Designing a Minibinder for an RNA 2',3'-Cyclic Phosphodiesterase

An arginine stands out at this site, its long, positively charged side chain lying against the binder's first helix, with more arginines and a patch of aromatic rings nearby. It belongs to our target, the RNA 2',3'-cyclic phosphodiesterase of Vibrionaceae.

Target sequence: MSKETRRLFFALDLSDTHNAKSRSAIVALKQTLAEHGRPVPDDNLHITLAFLGEVDSPAYRSLCEAADKVSLPAISTQTTETGEFPKQGILWLGIEENATLRALACQLHEAAAKILDRSAEHNFVPHITLARRARPTENRRSLRIPLTFYHFGIYASVPAENGHGIHYQCLNRWTLTR

Starting binder, 73 residues: MATREETIEAEYELEDAISFYYDGYRPEDILEVIRKDERLLPLAKAFEKGLTKDEEEGVAVALKGLDELEAEQ

Predicted complex (target, then binder):
Amino acid sequence: MSKETRRLFFALDLSDTHNAKSRSAIVALKQTLAEHGRPVPDDNLHITLAFLGEVDSPAYRSLCEAADKVSLPAISTQTTETGEFPKQGILWLGIEENATLRALACQLHEAAAKILDRSAEHNFVPHITLARRARPTENRRSLRIPLTFYHFGIYASVPAENGHGIHYQCLNRWTLTR
Amino acid sequence: MATREETIEAEYELEDAISFYYDGYRPEDILEVIRKDERLLPLAKAFEKGLTKDEEEGVAVALKGLDELEAEQ
């Protein structure tokens, strides 16, 4: 019997209607800045909370059970500035840290470390990737775009329906408390 | 052997994996993507050689390899 795995991550996506104006502003910024790279599709814009790698069905169920136990308030934050990881070709938009956002990422990472038998060491630098394979630029943009999250989810990287690119399929979502 | 469409899909998969590098997607996870797809196997030795220097060098080598594969199509 072959083992079936999926490439998973926990994230905050931008699909909530509370963020519609902010999402539109982030998309416009991406289009302005991504001329020298491959822009991330609008529907793939997200803040990664914890990358999980290849996950089988029993581990997926355990990860969801751990996420069920999260009891943290809704997150209000904002963007900060654009930045780059130049060797990786990543153009990103930074997210202002706060205690709740960090606690959520840390709780999910610690649960994943236990369930997947991995190191608990993790540097959390919240950001939204705007473009890949991007050439370095001198131009930083500082832009305070508000974001509010009432949910977080677990996503699979799957081939896009059109046969070109990757789509992030939401497998489950959890509500943050008010 | 592999079609153009299949090669493009493999390239997107590697690009996606690299985009999670600073989210905890380790170099060995990226190498697993390279090794599991025969279309990316030519990059494996170069990636591993880059990693003996440092992790960021390995990732940069993988990106350069993607550019070269893309240009050959």

All structures and binding changes here come from computational prediction, and none is measured. Each candidate carries edits to the best binder so far, which we call the reference.

How should a candidate with Y to F at position 12 and F to I at position 20 rank against the reference?

Result: Below it in predicted binding. In the reference's first helix, Y12 rests against target R38, H164 and G165, and F20 against target F9, H46, T48, F51 and Y168. The candidate cannot be placed reliably. Isoleucine may fill the aromatic patch poorly, but either edit could be responsible.

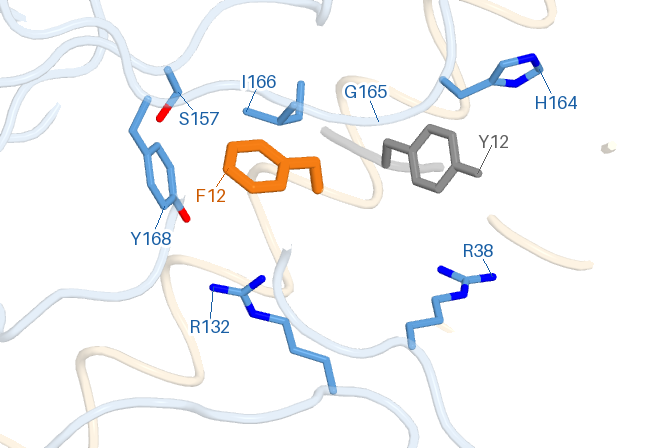
Y to F at position 12 near target R38, H164 and G165, with the old side chain gray, the new one orange and target residues blue. In every panel, a dashed line is a polar contact in that particular model; the text follows the consensus of the predictions, so the two can differ.

What happens to affinity with E to H at position 57?

Result: Predicted affinity holds about steady, and the reference stays. E57, in helix 4, only grazes target K87, and histidine finds no lasting partner, so there seems little to lose.

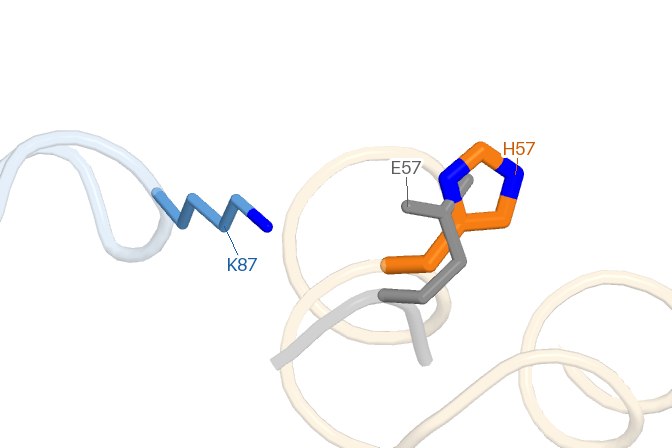
E to H at position 57, with target K87.

Does Y to Q at position 25 raise binding?

Result: It does, in the prediction, and this candidate becomes the reference. This loop residue still lies against target F51 and now hydrogen-bonds to target R7. The amide's new bond may outweigh the losses elsewhere: binder Y12's contact with target R38, E13's salt bridge to target R7, and D23's hydrogen bond to target T48.

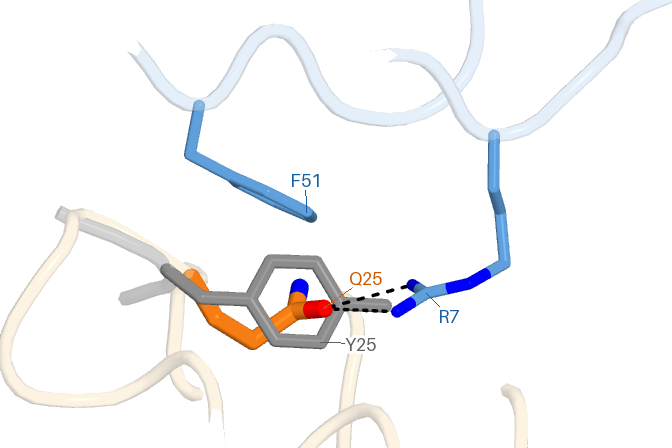
Y to Q at position 25, with target R7 and F51.

Where does E to R at position 56 rank?

Result: Far below the reference in predicted binding. E56, in helix 4, brushes target K87 and Q88, while the candidate has no dependable bound arrangement. Repulsion between the new arginine and that lysine is a plausible cause.

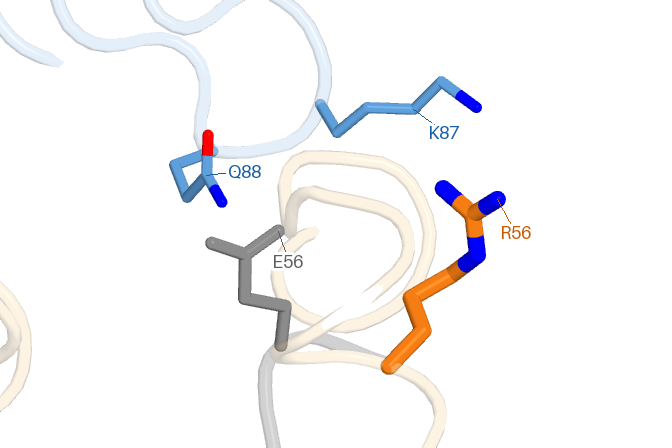
E to R at position 56, with target K87 and Q88.

What happens to affinity with Y to R at position 12 and S to E at position 19?

Result: Predicted affinity falls sharply. In the reference, Y12 touches target H164, G165 and I166, and S19 touches target R132. The candidate's placement is uncertain. Arginine adds positive charge near an already positive surface, and glutamate may be too bulky, but we cannot separate their effects.

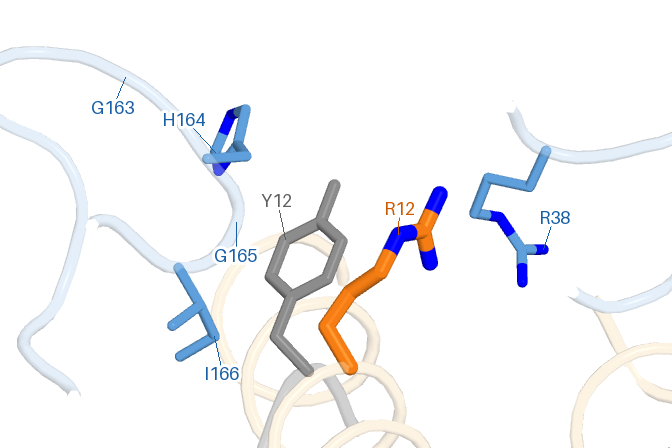
Y to R at position 12, with target R38, H164, G165 and I166.

Does E to Y at position 15 raise binding?

Result: It doesn't; predicted binding drops. From helix 1, E15 forms salt bridges with target R38, R132 and R133. Tyrosine still leans on R38 and R132 but cannot pair with their charges, which probably explains the drop. Among other losses, binder D16 gives up its bridge to target R132.

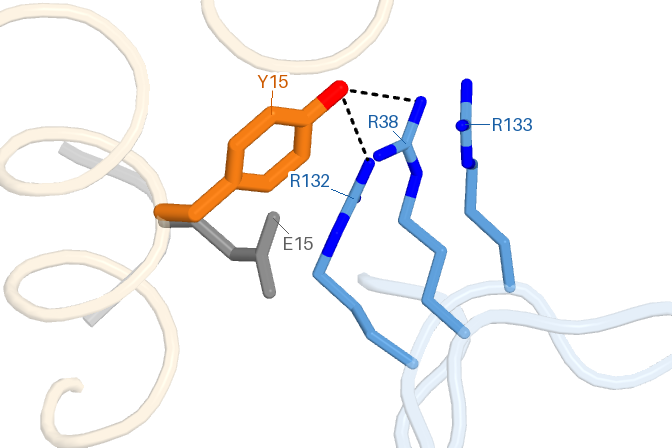
E to Y at position 15, with target R38, R132 and R133.

How should we rank D to A at position 16 together with Q to G at position 25?

Result: Far below the reference in predicted binding. Binder D16 pairs with the charges of target R7 and R132 and hydrogen-bonds to target S157 and Y168, while binder Q25 meets target R7 and F51. No trustworthy complex emerges for the candidate. Both edits remove polar groups that reach the target, so both may contribute.

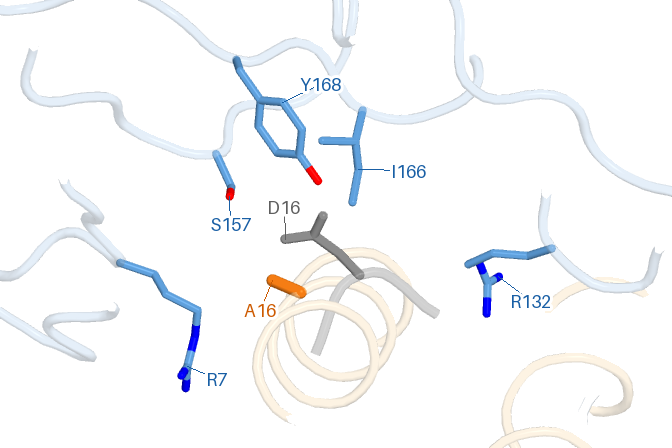
D to A at position 16, with target R7, R132, S157 and Y168.

What does I to R at position 18 do to affinity?

Result: Computed affinity falls steeply. I18, in helix 1, sits against target Q88, and the arginine version cannot be positioned with confidence. A long, charged side chain may disturb local packing or be repelled by the site's positive residues.

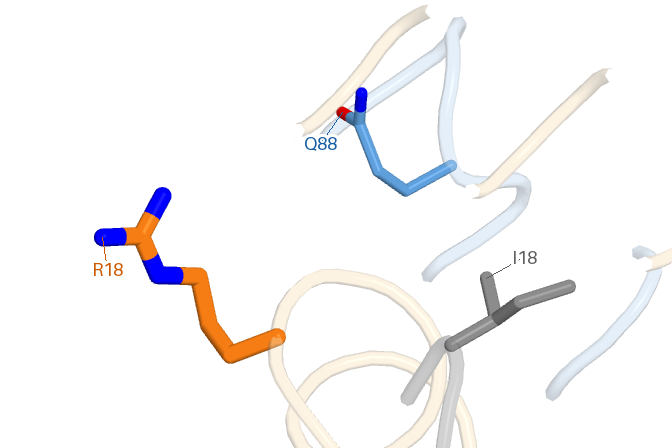
I to R at position 18, laid onto the reference's pose, with target Q88.

Do Y to D at position 12 and S to A at position 19 raise binding?

Result: They do, by a large predicted margin, and both enter the reference. D12 gives up tyrosine's contact with target H164, stays against G165 and I166, and adds a hydrogen bond to the G165 backbone. A19 touches target R132 as serine does. Binder I8 now reaches target V158, P159 and I166, though binder D16 loses its packing against target Y168. The smaller aspartate may allow a closer fit, and alanine may steady the helix, but neither edit is tested alone.

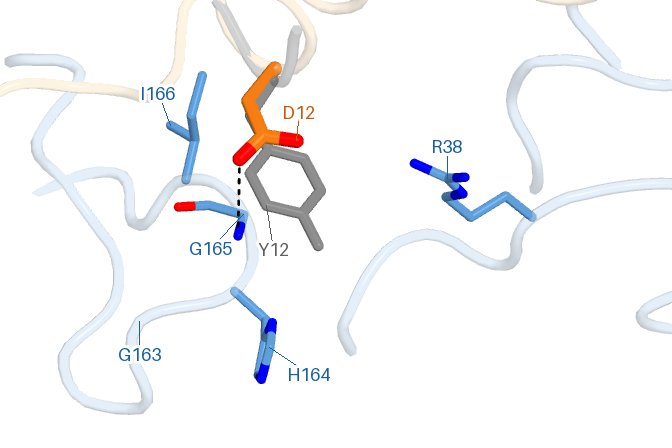
Y to D at position 12, with target H164, G165 and I166.

Where does a candidate with F to Y at position 20 and D to E at position 67 rank?

Result: Below the reference in modelled binding. Y20 keeps the ring's contacts with target F9, T48, F51 and Y168 and adds a hydrogen bond to target H46. In helix 4, however, D67's salt bridge to target R133 becomes simple contact, and binder L63 loses touch with that arginine. The cost could lie there or in burying the new hydroxyl.

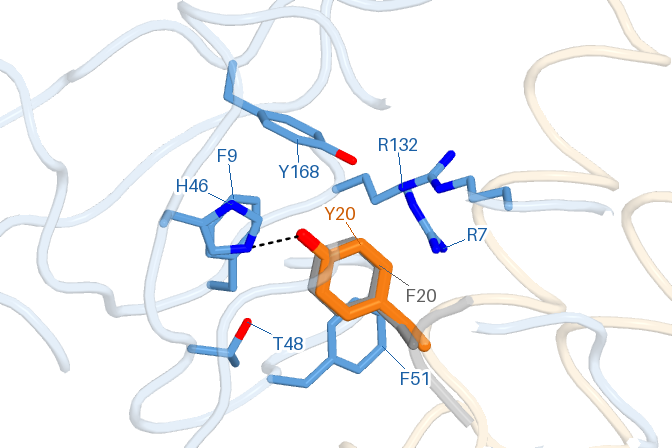
F to Y at position 20, with target F9, H46, T48, F51 and Y168.

What happens to affinity with V to I at position 33?

Result: Predicted affinity rises, and the edit joins the reference. Neither side chain at this helix 2 position makes lasting contact with the target, so contacts do not explain the gain. Better packing within the binder is one possibility.

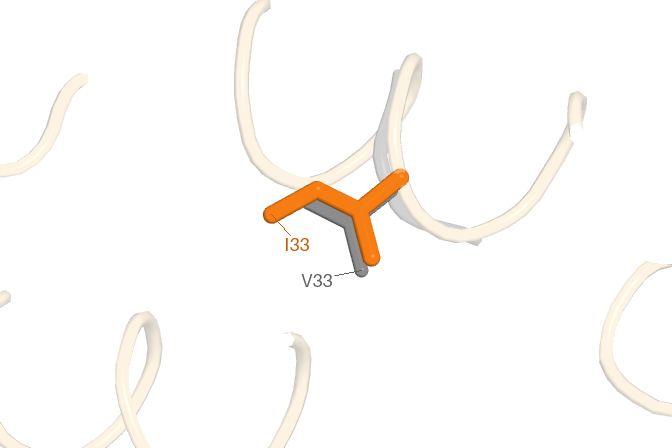
V to I at position 33, with no target residue close enough to draw.

Do E to F at position 11 and Y to P at position 22 raise binding?

Result: They don't; predicted binding is far weaker. Position 11 has no stable target partner before or after. Y22 lies against target F85, whereas P22 merely grazes target N123, with the binder sitting differently. Proline lacks a backbone amide hydrogen and may distort helix 1.

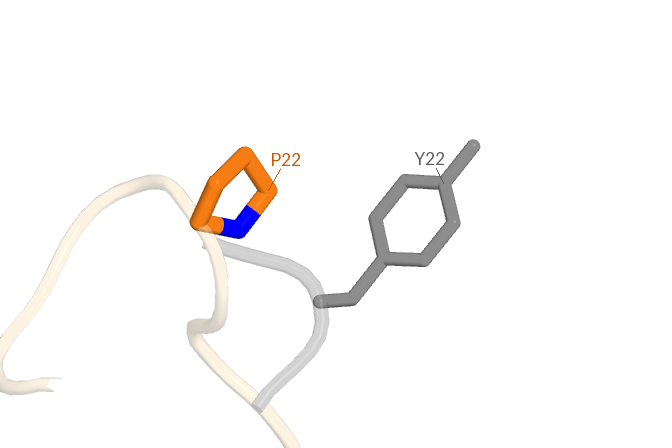
Y to P at position 22, with the old binder laid onto the new pose and no target residue close enough to draw.

How does Y to P at position 22 rank when paired with K to R at position 49?

Result: Far below the reference in predicted binding. The ring that meets target F85 is gone, and no reliable placement emerges. K49, in helix 3, has no regular target contact. Proline, shared with the previous candidate, is the likelier cause, although it is never tested alone.

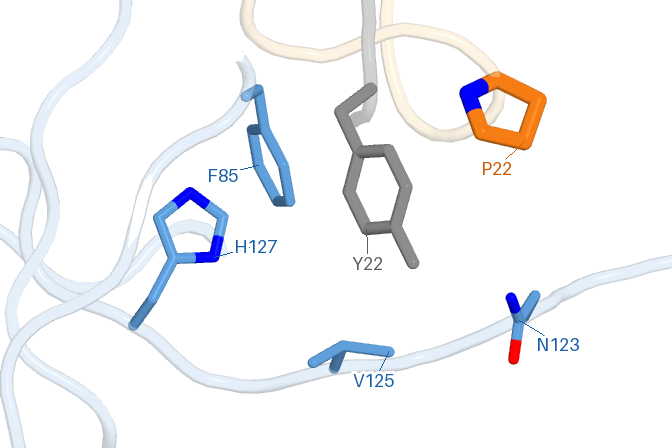
Y to P at position 22, laid onto the reference's pose, with target F85, N123, V125 and H127.

What happens to affinity with G to A at position 58 and D to E at position 67?

Result: Expected affinity falls a long way. G58 has no persistent target contact, D67 pairs with target R133, and the candidate's bound position is unresolved. An added methyl group could crowd the packing of helix 4, and the longer acid could misalign the salt bridge.

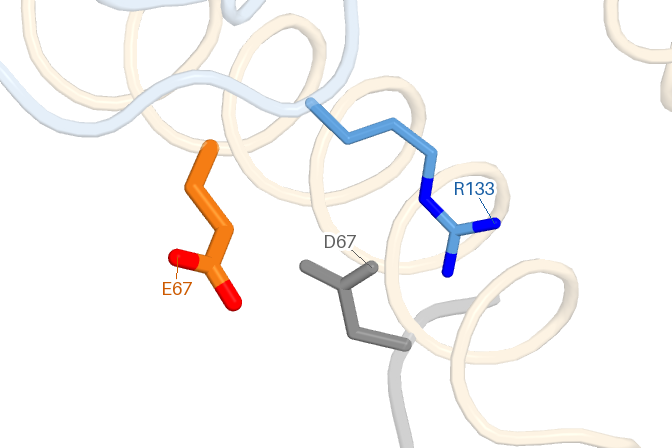
D to E at position 67, laid onto the reference's pose, with target R133.

Does E to H at position 15 raise binding?

Result: It doesn't; it greatly lowers predicted binding. Histidine hydrogen-bonds to target R38 and R133, but glutamate's salt bridges vanish. Binder D16 also loses its bridge to target R132 and its backbone hydrogen bond with target R7. As with tyrosine, contact apparently cannot replace negative charge here.

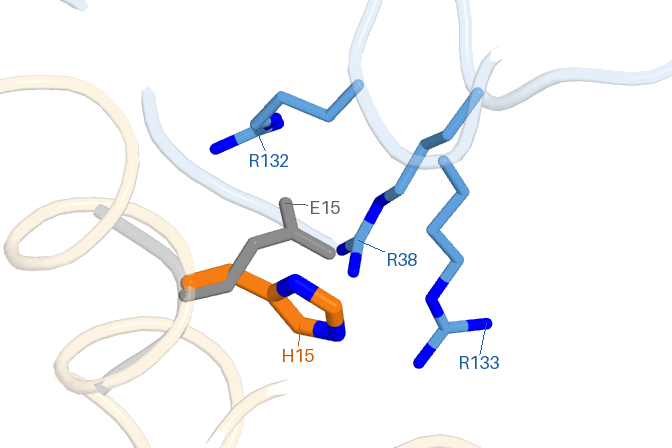
E to H at position 15, with target R38, R132 and R133.

The best design carries Y to D at position 12, S to A at position 19, Y to Q at position 25 and V to I at position 33. It is predicted to bind far better than the start, with a confidently modelled interface.

Final binder: MATREETIEAEDELEDAIAFYYDGQRPEDILEIIRKDERLLPLAKAFEKGLTKDEEEGVAVALKGLDELEAEQ

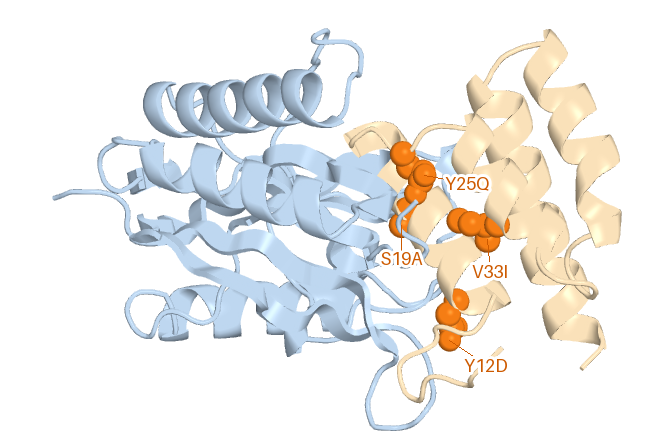
The final complex, with the target pale blue, the binder pale orange and side chains that differ from the start as orange spheres.

So what does this target want? The predictions favor acids facing its arginines: binder E15 and D16 in helix 1, supported by D67 and E70 in helix 4. They favor keeping binder F20 in the aromatic patch, Y22 against target F85 and hydrophobic I18 against target Q88. They also favor an amide at binder position 25, the small residues D12 and A19 taken together, and isoleucine at position 33, away from the interface.

They disfavor removing the charge at binder position 15 or introducing arginine at 18 or 56. On the less certain evidence of paired edits, they also argue against arginine at 12, proline at 22 and a longer acid at 67.